# Varying a minibinder against an MTTase N-terminal domain

The target is the MTTase N-terminal domain of tRNA-2-methylthio-N(6)-dimethylallyladenosine synthase from Thermobifida fusca.

Target sequence: RTYQVRTYGCQMNVHDSERLSGLLEAAGYQRAAEGTTPDVVVFNTCAVRENADNRLYGNLGQLRPVKDANPDMQIAVGGCLAQKDRGEIIRRAPWVDVVFGTHNIGSLPALLERARV

Starting minibinder, 94 residues: RRARLEAKYSKYSKAEIIRALNKNFRALIKLIEDKDNRRYMEKKRRRIMSKASGMSKQEVLEALLEVMDNIHALRIVYARRDKGEAAAEALANQ

This is the structural model for those sequences.
């Protein structure tokens, strides 16, 4: 299975993005080749709220038709924004499969497996 | 949110948990204001309910707990919008 990590907000998310990639690769995921549809898209959101929310939701909206065409594709949103705004994510983008917080980033592979219903 | 609800519902039969899942999923959908998002979630509810009898009891329980968490999260959003941050924090601490 392939994955892609998308980072929104400040550049200081490099550490979290590397950790997410490492966790997924240790669980057997591979980085998606450029131009291919990944099996999992992970949004890493540790941003100041200004325009980062609009970019996140815009990108989530663009993935809705991709997920409609590939129903097994999973979308996960994590980071400090996800920790505080779980309800808003559910309200605006219910096609998101997993919302995870900064404190349970290590559980992401297990959360993805549970969400494959 | 977590251990109490799991302990409560783990004592129920699989069939009872499936009925609770459907009921809570319908309640979640009613909380969603956007018409297109409600349609998406209704399709998701029907897909999950069509599979529920073939899922393990633990899988159905996890699905129910997830739906209940989402309901709780939405209620916090609406409390913040309608009554302010203090009301939202009070609900979040339940």
């Amino acid at each position: 299975r392939t994955y892609q990590v998308r980072t929104y907000g400040c550049q200081m998310n490099v550490h979290d993005s590397e950790r997410l990639s490492g966790l997924l690769e240790a669980a057997g995921y591979q980085r998606a080749a450029e131009g291919t549809t990944p099996d999992v898209v992970v949004f890493n959101t540790c941003a100041v709220r200004e325009n980062a929310d609009n970019r996140l939701y815009g990108n989530l909206g663009q993935l809705r038709p991709v997920k409609d065409a590939n129903p097994d594709m999973q979308i996960a949103v994590g980071g400090c924004l996800a920790q505080k705004d779980r309800g808003e994510i559910i309200r605006r983008a219910p096609w998101v499969d997993v919302v995870f917080g900064t404190h349970n980033i290590g559980s992401l592979p297990a959360l993805l497996e549970r969400a494959r219903v | 949110r977590r251990a109490r609800l799991e302990a409560k519902y783990s004592k129920y039969s699989k069939a009872e948990i499936i009925r609770a899942l459907n009921k809570n999923f319908r309640a979640l959908i009613k909380l969603i204001e956007d018409k297109d998002n409600r349609r998406y979630m209704e399709k998701k509810r029907r897909r999950i309910m069509s599979k529920a009898s073939g899922m393990s009891k633990q899988e159905v329980l996890e699905a129910l707990l997830e739906v209940m968490d989402n309901i709780h999260a939405l209620r916090i959003v609406y409390a913040r919008r309608d009554k302010g941050e203090a009301a939202a924090e009070a609900l979040a601490n339940q």

The site combines basic residues on the target's helices, including R64, R86, R91 and R92, with nonpolar surface at I90 and loop residues P94, W95 and V117. From binder helix 3, N37 hydrogen-bonds to target R64 and the backbone of R91 and R92, while binder Y40 lies against target P94 and W95. Binder helix 4 covers the target from R86 to R91.

All structures and effects described here come from computation rather than laboratory measurement. Each variant mutates the binder and is compared with the running best from which it is made, initially the starting design.

## 1. N37→F

With N37→F, the design is predicted to bind far worse. The asparagine supplies hydrogen bonds to target R64, R91 and R92 and rests against P94. Phenylalanine cannot make those bonds, and its ring may fit poorly, but the variant cannot be placed reliably enough to show new contacts.

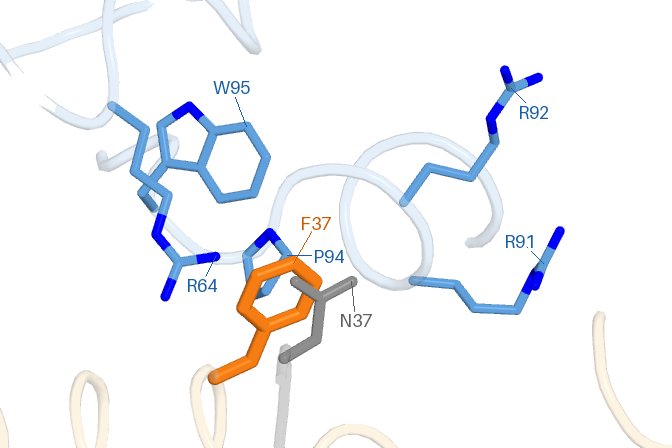
Binder N37→F near target R64, R91, R92 and P94, with the old side chain gray, the new one orange and target residues blue. In every panel, a dashed line is a polar contact in that particular model; some don't hold up in repeat predictions, and the text doesn't count them.

## 2. N37→W and Y78→W

N37→W and Y78→W together send computed binding sharply down. Binder Y78 originally leans on target R91, and the variant has no dependable bound arrangement. Another ring at position 37 is a plausible cause, although the two mutations are not separated here.

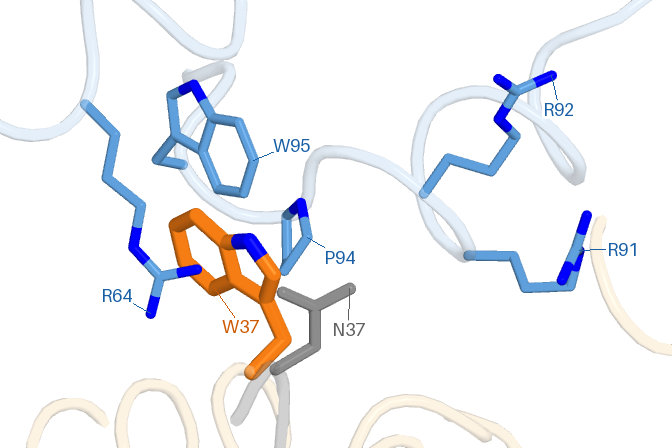
Binder N37→W, overlaid on the earlier design's pose, near target R64, R91, R92 and P94.

## 3. K51→F

K51→F is predicted to impair binding. On helix 3, the lysine only grazes target V117, whereas phenylalanine settles against it, and binder K44 gains a salt bridge to target D97. These apparently useful contacts do not explain the decline.

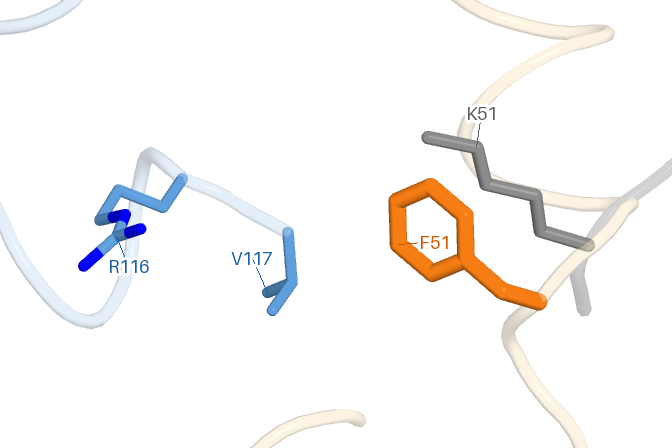
Binder K51→F beside target R116 and V117.

## 4. Y40→A

The Y40→A variant is predicted to bind more weakly. Alanine only brushes target R64 and P94, giving up the tyrosine's packing against P94 and W95, and binder L74 loses target I90. Binder K43 and K44 gain polar contacts with target D68 and V96, respectively, but these apparently cannot replace a broad ring covering nonpolar surface.

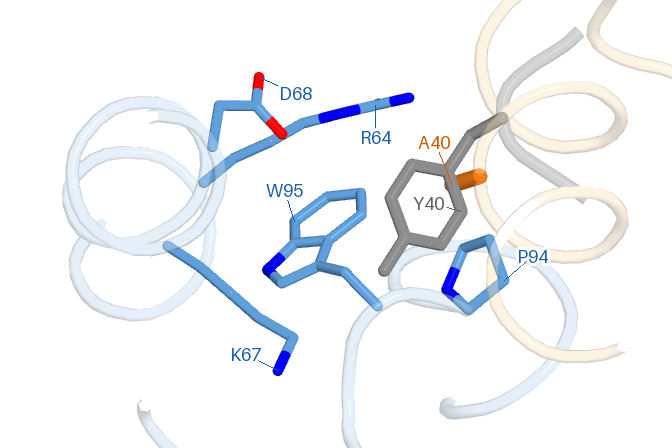
Binder Y40→A with target R64, D68, P94 and W95.

## 5. I48→L

I48→L leaves computed binding about the same. This helix 3 isoleucine has only a glancing contact with target V117, and leucine has no lasting one, so there is probably little to lose. The starting design remains the running best.

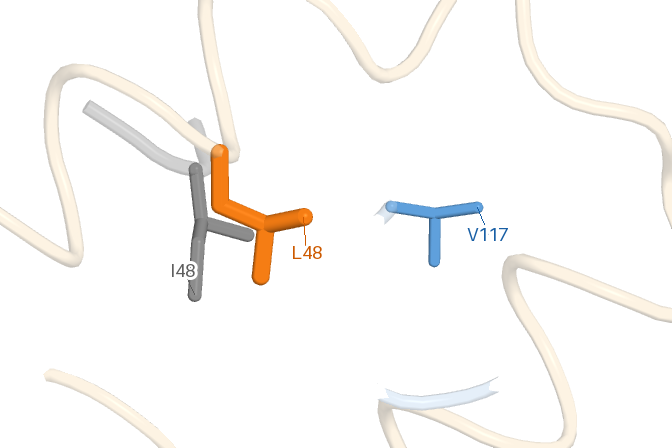
Binder I48→L near target V117.

## 6. N37→W and N70→E

Combining N37→W with N70→E is predicted to impair binding severely. Binder N70, on helix 4, originally hydrogen-bonds to target R86 and touches I90. The variant's placement is too uncertain to assign new contacts. The result echoes the other aromatic substitutions at position 37, though the glutamate's share is unknown.

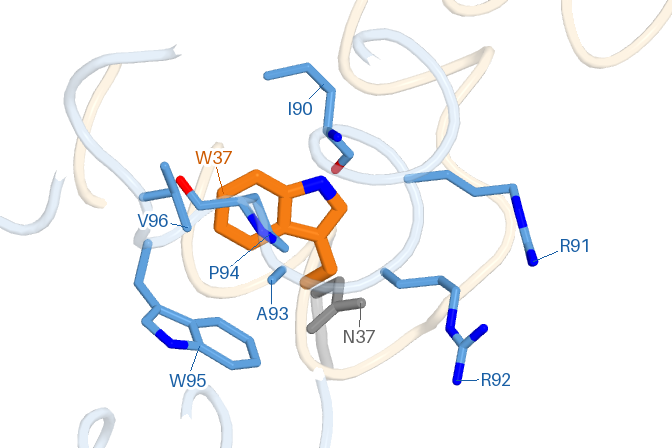
Binder N37→W, superimposed on the earlier design's pose, near target I90, R91, R92, P94 and W95.

## 7. E66→N

Computed binding goes up with E66→N, which enters the running best. This helix 4 position trades a salt bridge to target R86 for light contact with R114 and A115, and binder A73 also loses target R86. Meanwhile, binder Y40, R47 and I48 gain packing against target R64, P71 and V117, respectively. Releasing the salt bridge may let helix 3 sit more snugly.

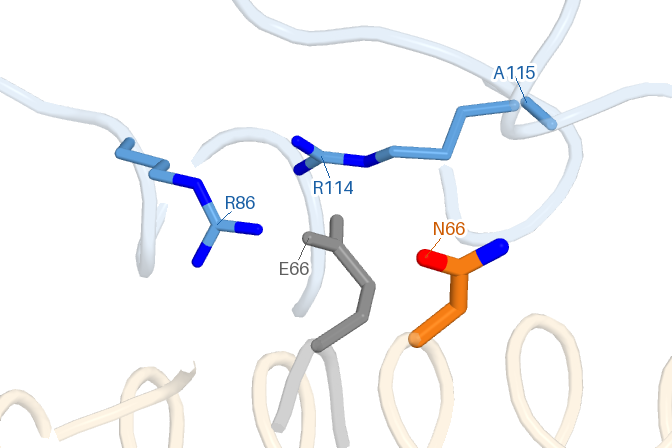
Binder E66→N with target R86, R114 and A115.

## 8. A63→I

With A63→I, the design is predicted to bind worse. In the running best, this helix 4 alanine nestles against target V117. Isoleucine hardly meets it, although binder A73 regains target R86. The larger, branched side chain may prevent a close approach.

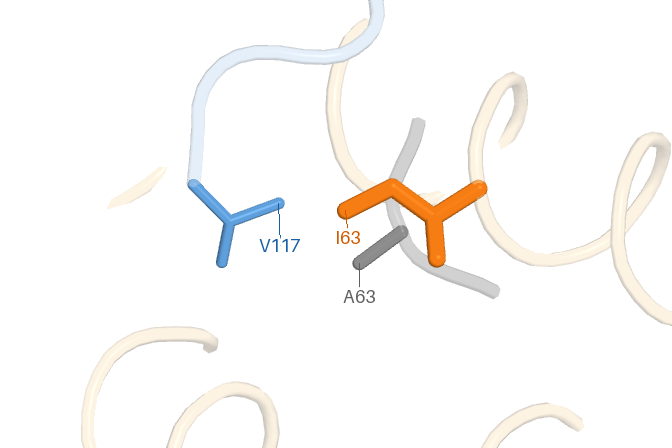
Binder A63→I beside target V117.

## 9. I32→Y

The I32→Y variant is predicted to bind more tightly and becomes the running best. The loop isoleucine contacts target P94. Tyrosine keeps that contact, lies against target R91 and hydrogen-bonds to the backbone of I90, while binder Y40 firms up against target P94. A ring tipped with a hydroxyl offers both packing and polar bonding, which seems to outweigh losing binder I48's contact with target V117 and binder N70's hydrogen bond to target R86.

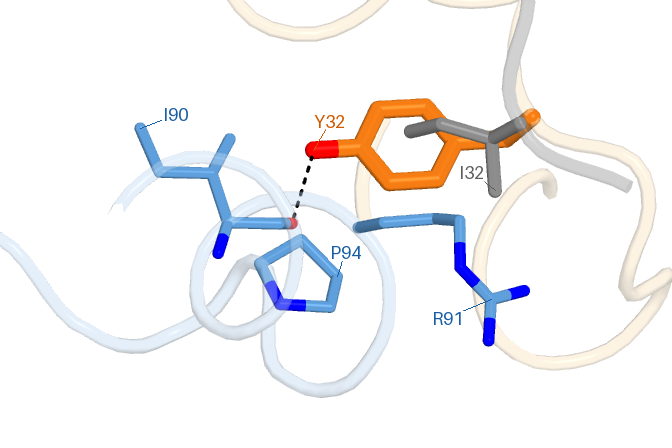
Binder I32→Y with target I90, R91 and P94.

## 10. E62→D

E62→D makes little difference to predicted binding and is not kept here. Both acidic side chains rest against target R114 from helix 4, suggesting that this contact tolerates a shorter reach.

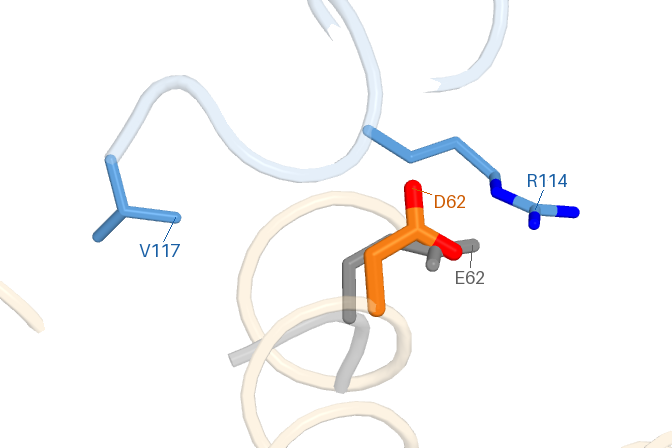
Binder E62→D near target R114 and V117.

## 11. Y40→A and R47→T

Computed binding goes down when Y40→A is paired with R47→T. Alanine loses target P94 and W95 and only skims R64, while threonine gives up target P71. Binder D36 and N37 lose hydrogen bonds to target R64 and R91, respectively, and binder M55 leaves target V117. The decline agrees with Y40→A alone, leaving the role of R47→T unresolved.

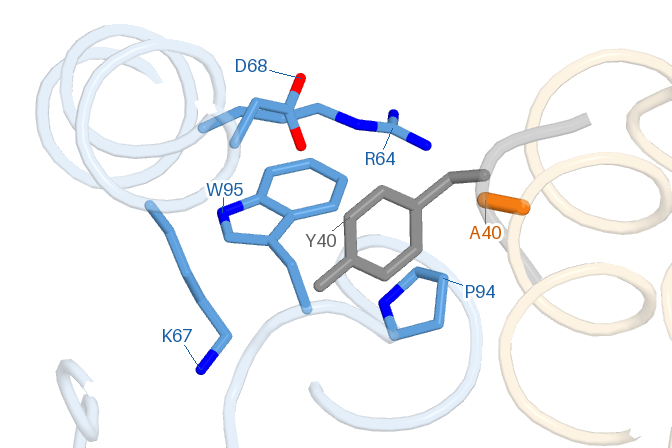
Binder Y40→A near target R64, K67, P94 and W95.

## 12. Y32→A and N37→L

Together, Y32→A and N37→L are predicted to impair binding. Alanine makes no persistent contact, and leucine touches target R91 and P94 without the asparagine's hydrogen bonds. Binder Y40 and M41 also lose some packing. New salt bridges from binder D34 and D36 to target R91 and R64, respectively, apparently fail to compensate, but neither mutation can be blamed alone.

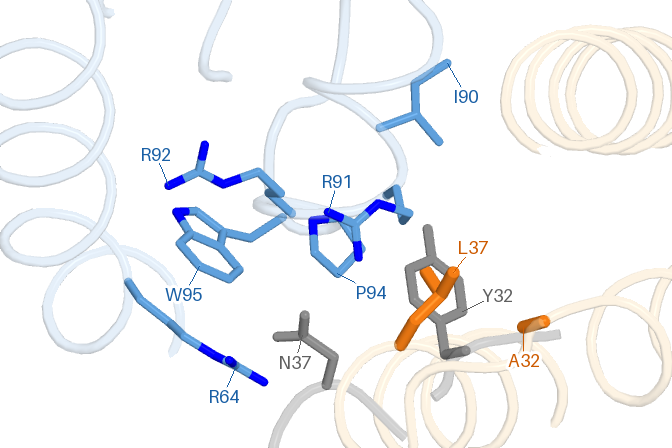
Binder Y32→A and N37→L with target R64, I90, R91, R92 and P94.

## 13. L74→R

The design carrying L74→R is predicted to bind more weakly. Arginine still lies against target I90 and R91, and binder N70 recovers its bond to target R86. However, binder N37 loses its bond to target R92, and binder Y78 leaves target R91. A long, positive side chain on this basic surface may unsettle its neighbors.

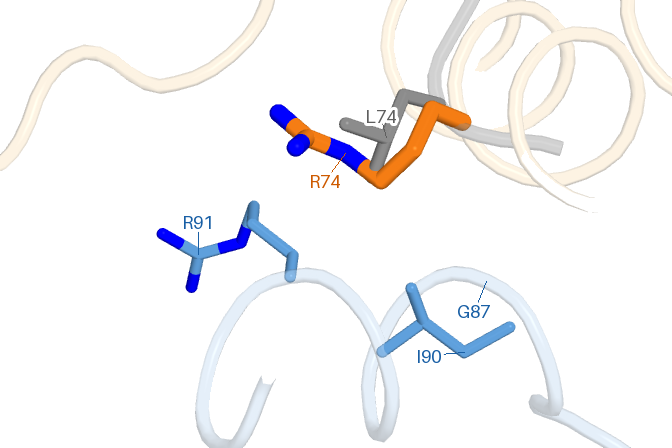
Binder L74→R beside target G87, I90 and R91.

## 14. N37→R

Predicted binding holds roughly steady with N37→R, so the running best stands. Arginine keeps the hydrogen bond to the backbone of target R92 and contacts P94 and W95, but loses the bonds to R91 and R64 and brings like charge near R64. Binder D36 exchanges its backbone hydrogen bond to target R64 for a salt bridge. Size alone therefore seems not to limit position 37, since a flexible hydrogen-bond donor is tolerated.

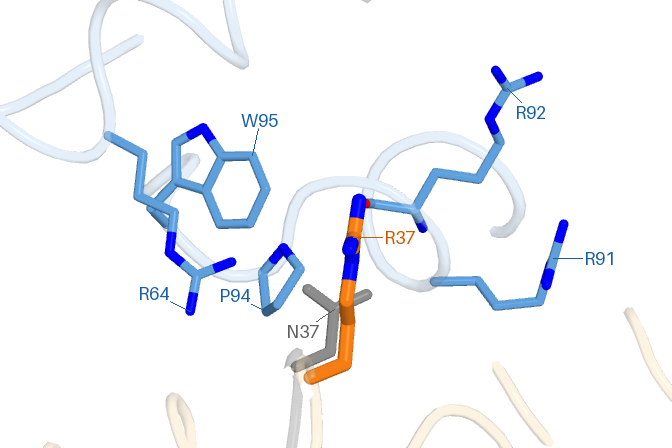
Binder N37→R among target R64, R92, P94 and W95.

## 15. D69→T

After D69→T, computed binding is essentially unchanged, and the mutation is set aside. Either helix 4 side chain scarcely reaches target R86, so the negative charge probably contributes little.

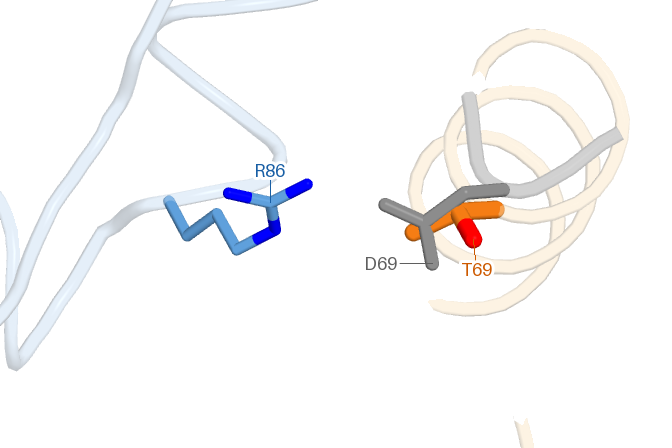
Binder D69→T near target R86.

## 16. M55→L and E62→D

With M55→L and E62→D, the design is predicted to bind better, and both join the running best. The loop leucine keeps methionine's contact with target V117, aspartate stays against target R114, and binder I48 returns to target V117. Because E62→D alone changes little, a better nonpolar fit from leucine is a reasonable inference, though the pair may act jointly.

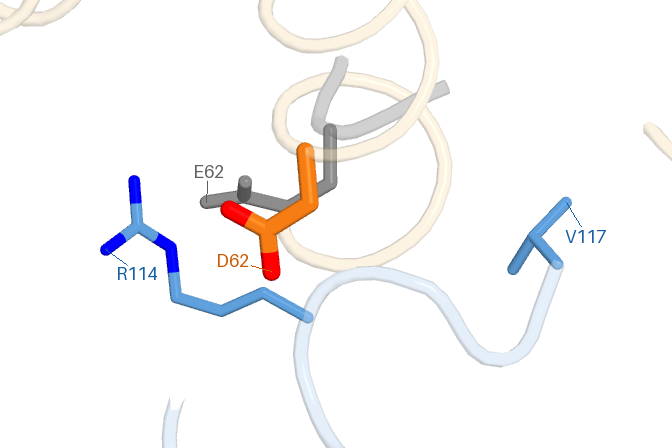
Binder E62→D with target R114 and V117.

## 17. D36→E and N66→W

The pair D36→E and N66→W is predicted to bind about as well as the running best and is not retained. Position 36 bonds to target R64 through its backbone, which glutamate preserves. Binder N66 by now hydrogen-bonds to the backbone of target R114, whereas tryptophan bonds to that of D97. Binder K44 gains a salt bridge to target D97 but approaches the positive target K67, so gains and costs may cancel.

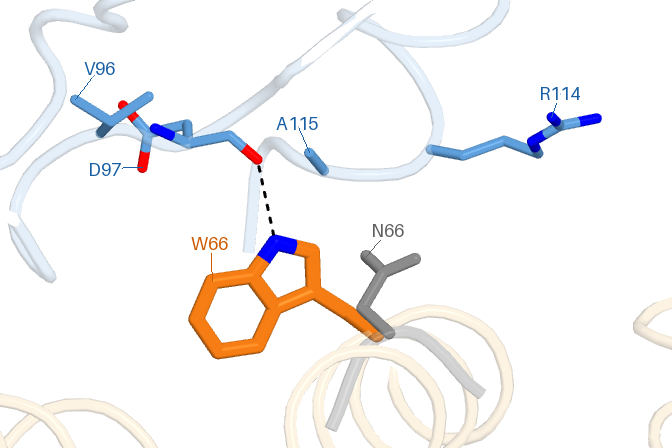
Binder N66→W near target V96, D97, R114 and A115.

## 18. R2→Q

R2→Q has no clear effect on computed binding and is not carried forward. Glutamine removes a positive charge on helix 1 near target R114 and makes only faint contact. The repulsion it relieves is presumably minor.

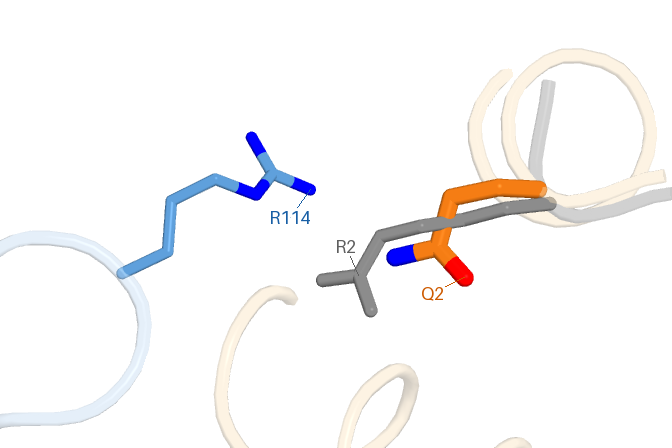
Binder R2→Q beside target R114.

## 19. Y40→L and R47→K

Y40→L with R47→K is predicted to bind far more weakly. The original tyrosine covers target R64, P94 and W95, and the arginine meets target P71. No trustworthy arrangement emerges for the variant. Losing the ring may contribute, but the contacts do not explain why this pair fares worse than alanine and threonine do.

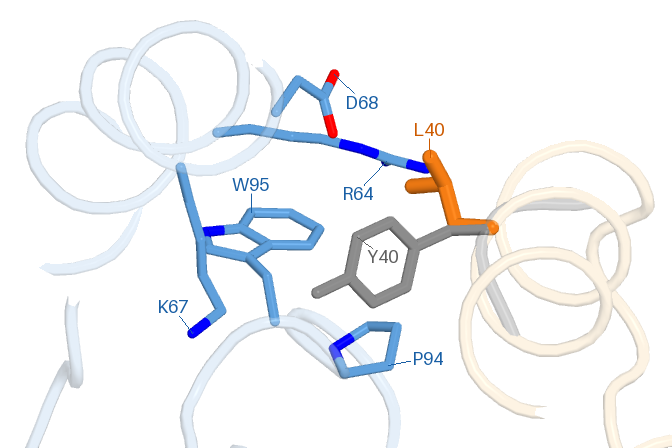
Binder Y40→L, overlaid on the earlier design's pose, with target R64, P94 and W95.

## The final design

The overall best is variant 16, carrying I32→Y, M55→L, E62→D and E66→N. It is predicted to bind far better than the start, and its interface is modelled with confidence.

Final sequence: RRARLEAKYSKYSKAEIIRALNKNFRALIKLYEDKDNRRYMEKKRRRIMSKASGLSKQEVLDALLNVMDNIHALRIVYARRDKGEAAAEALANQ

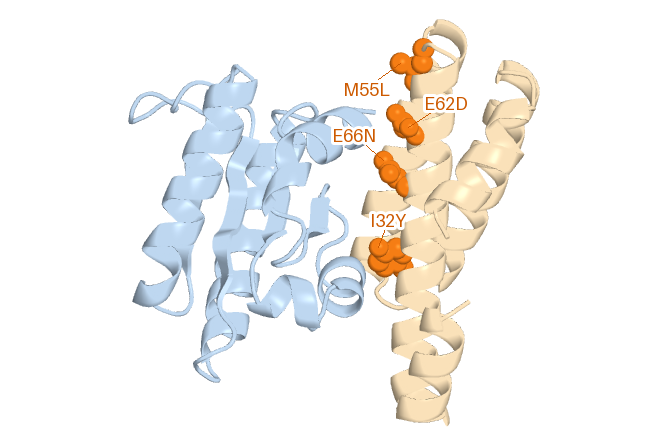
The whole final complex, with the target pale blue, the binder pale orange and side chains that differ from the start as orange spheres.

## What this target wants from a binder

The predictions favor an interface carried by binder positions 32, 37 and 40, gathered around target P94. Tyrosine suits position 32, where it both packs and bonds to the target backbone. Position 37 favors a nonaromatic hydrogen-bond donor, with asparagine and arginine comparable, and position 40 favors tyrosine's ring against target P94 and W95.

Around this core, the predictions favor leucine at binder position 74 against target I90 and R91. Near target V117, they favor a small alanine at binder position 63 and probably leucine at 55. Neutral asparagine is preferred to glutamate at 66, while positions 2, 48, 62 and 69 tolerate the substitutions tried.

The changes to avoid, on these predictions, are aromatic rings at 37, removal of the ring at 40, branched bulk at 63, phenylalanine at 51 and arginine at 74. Although the site is rich in arginine, added salt bridges do not reliably raise computed binding. Close packing and hydrogen bonds to the target backbone appear to be the better guides.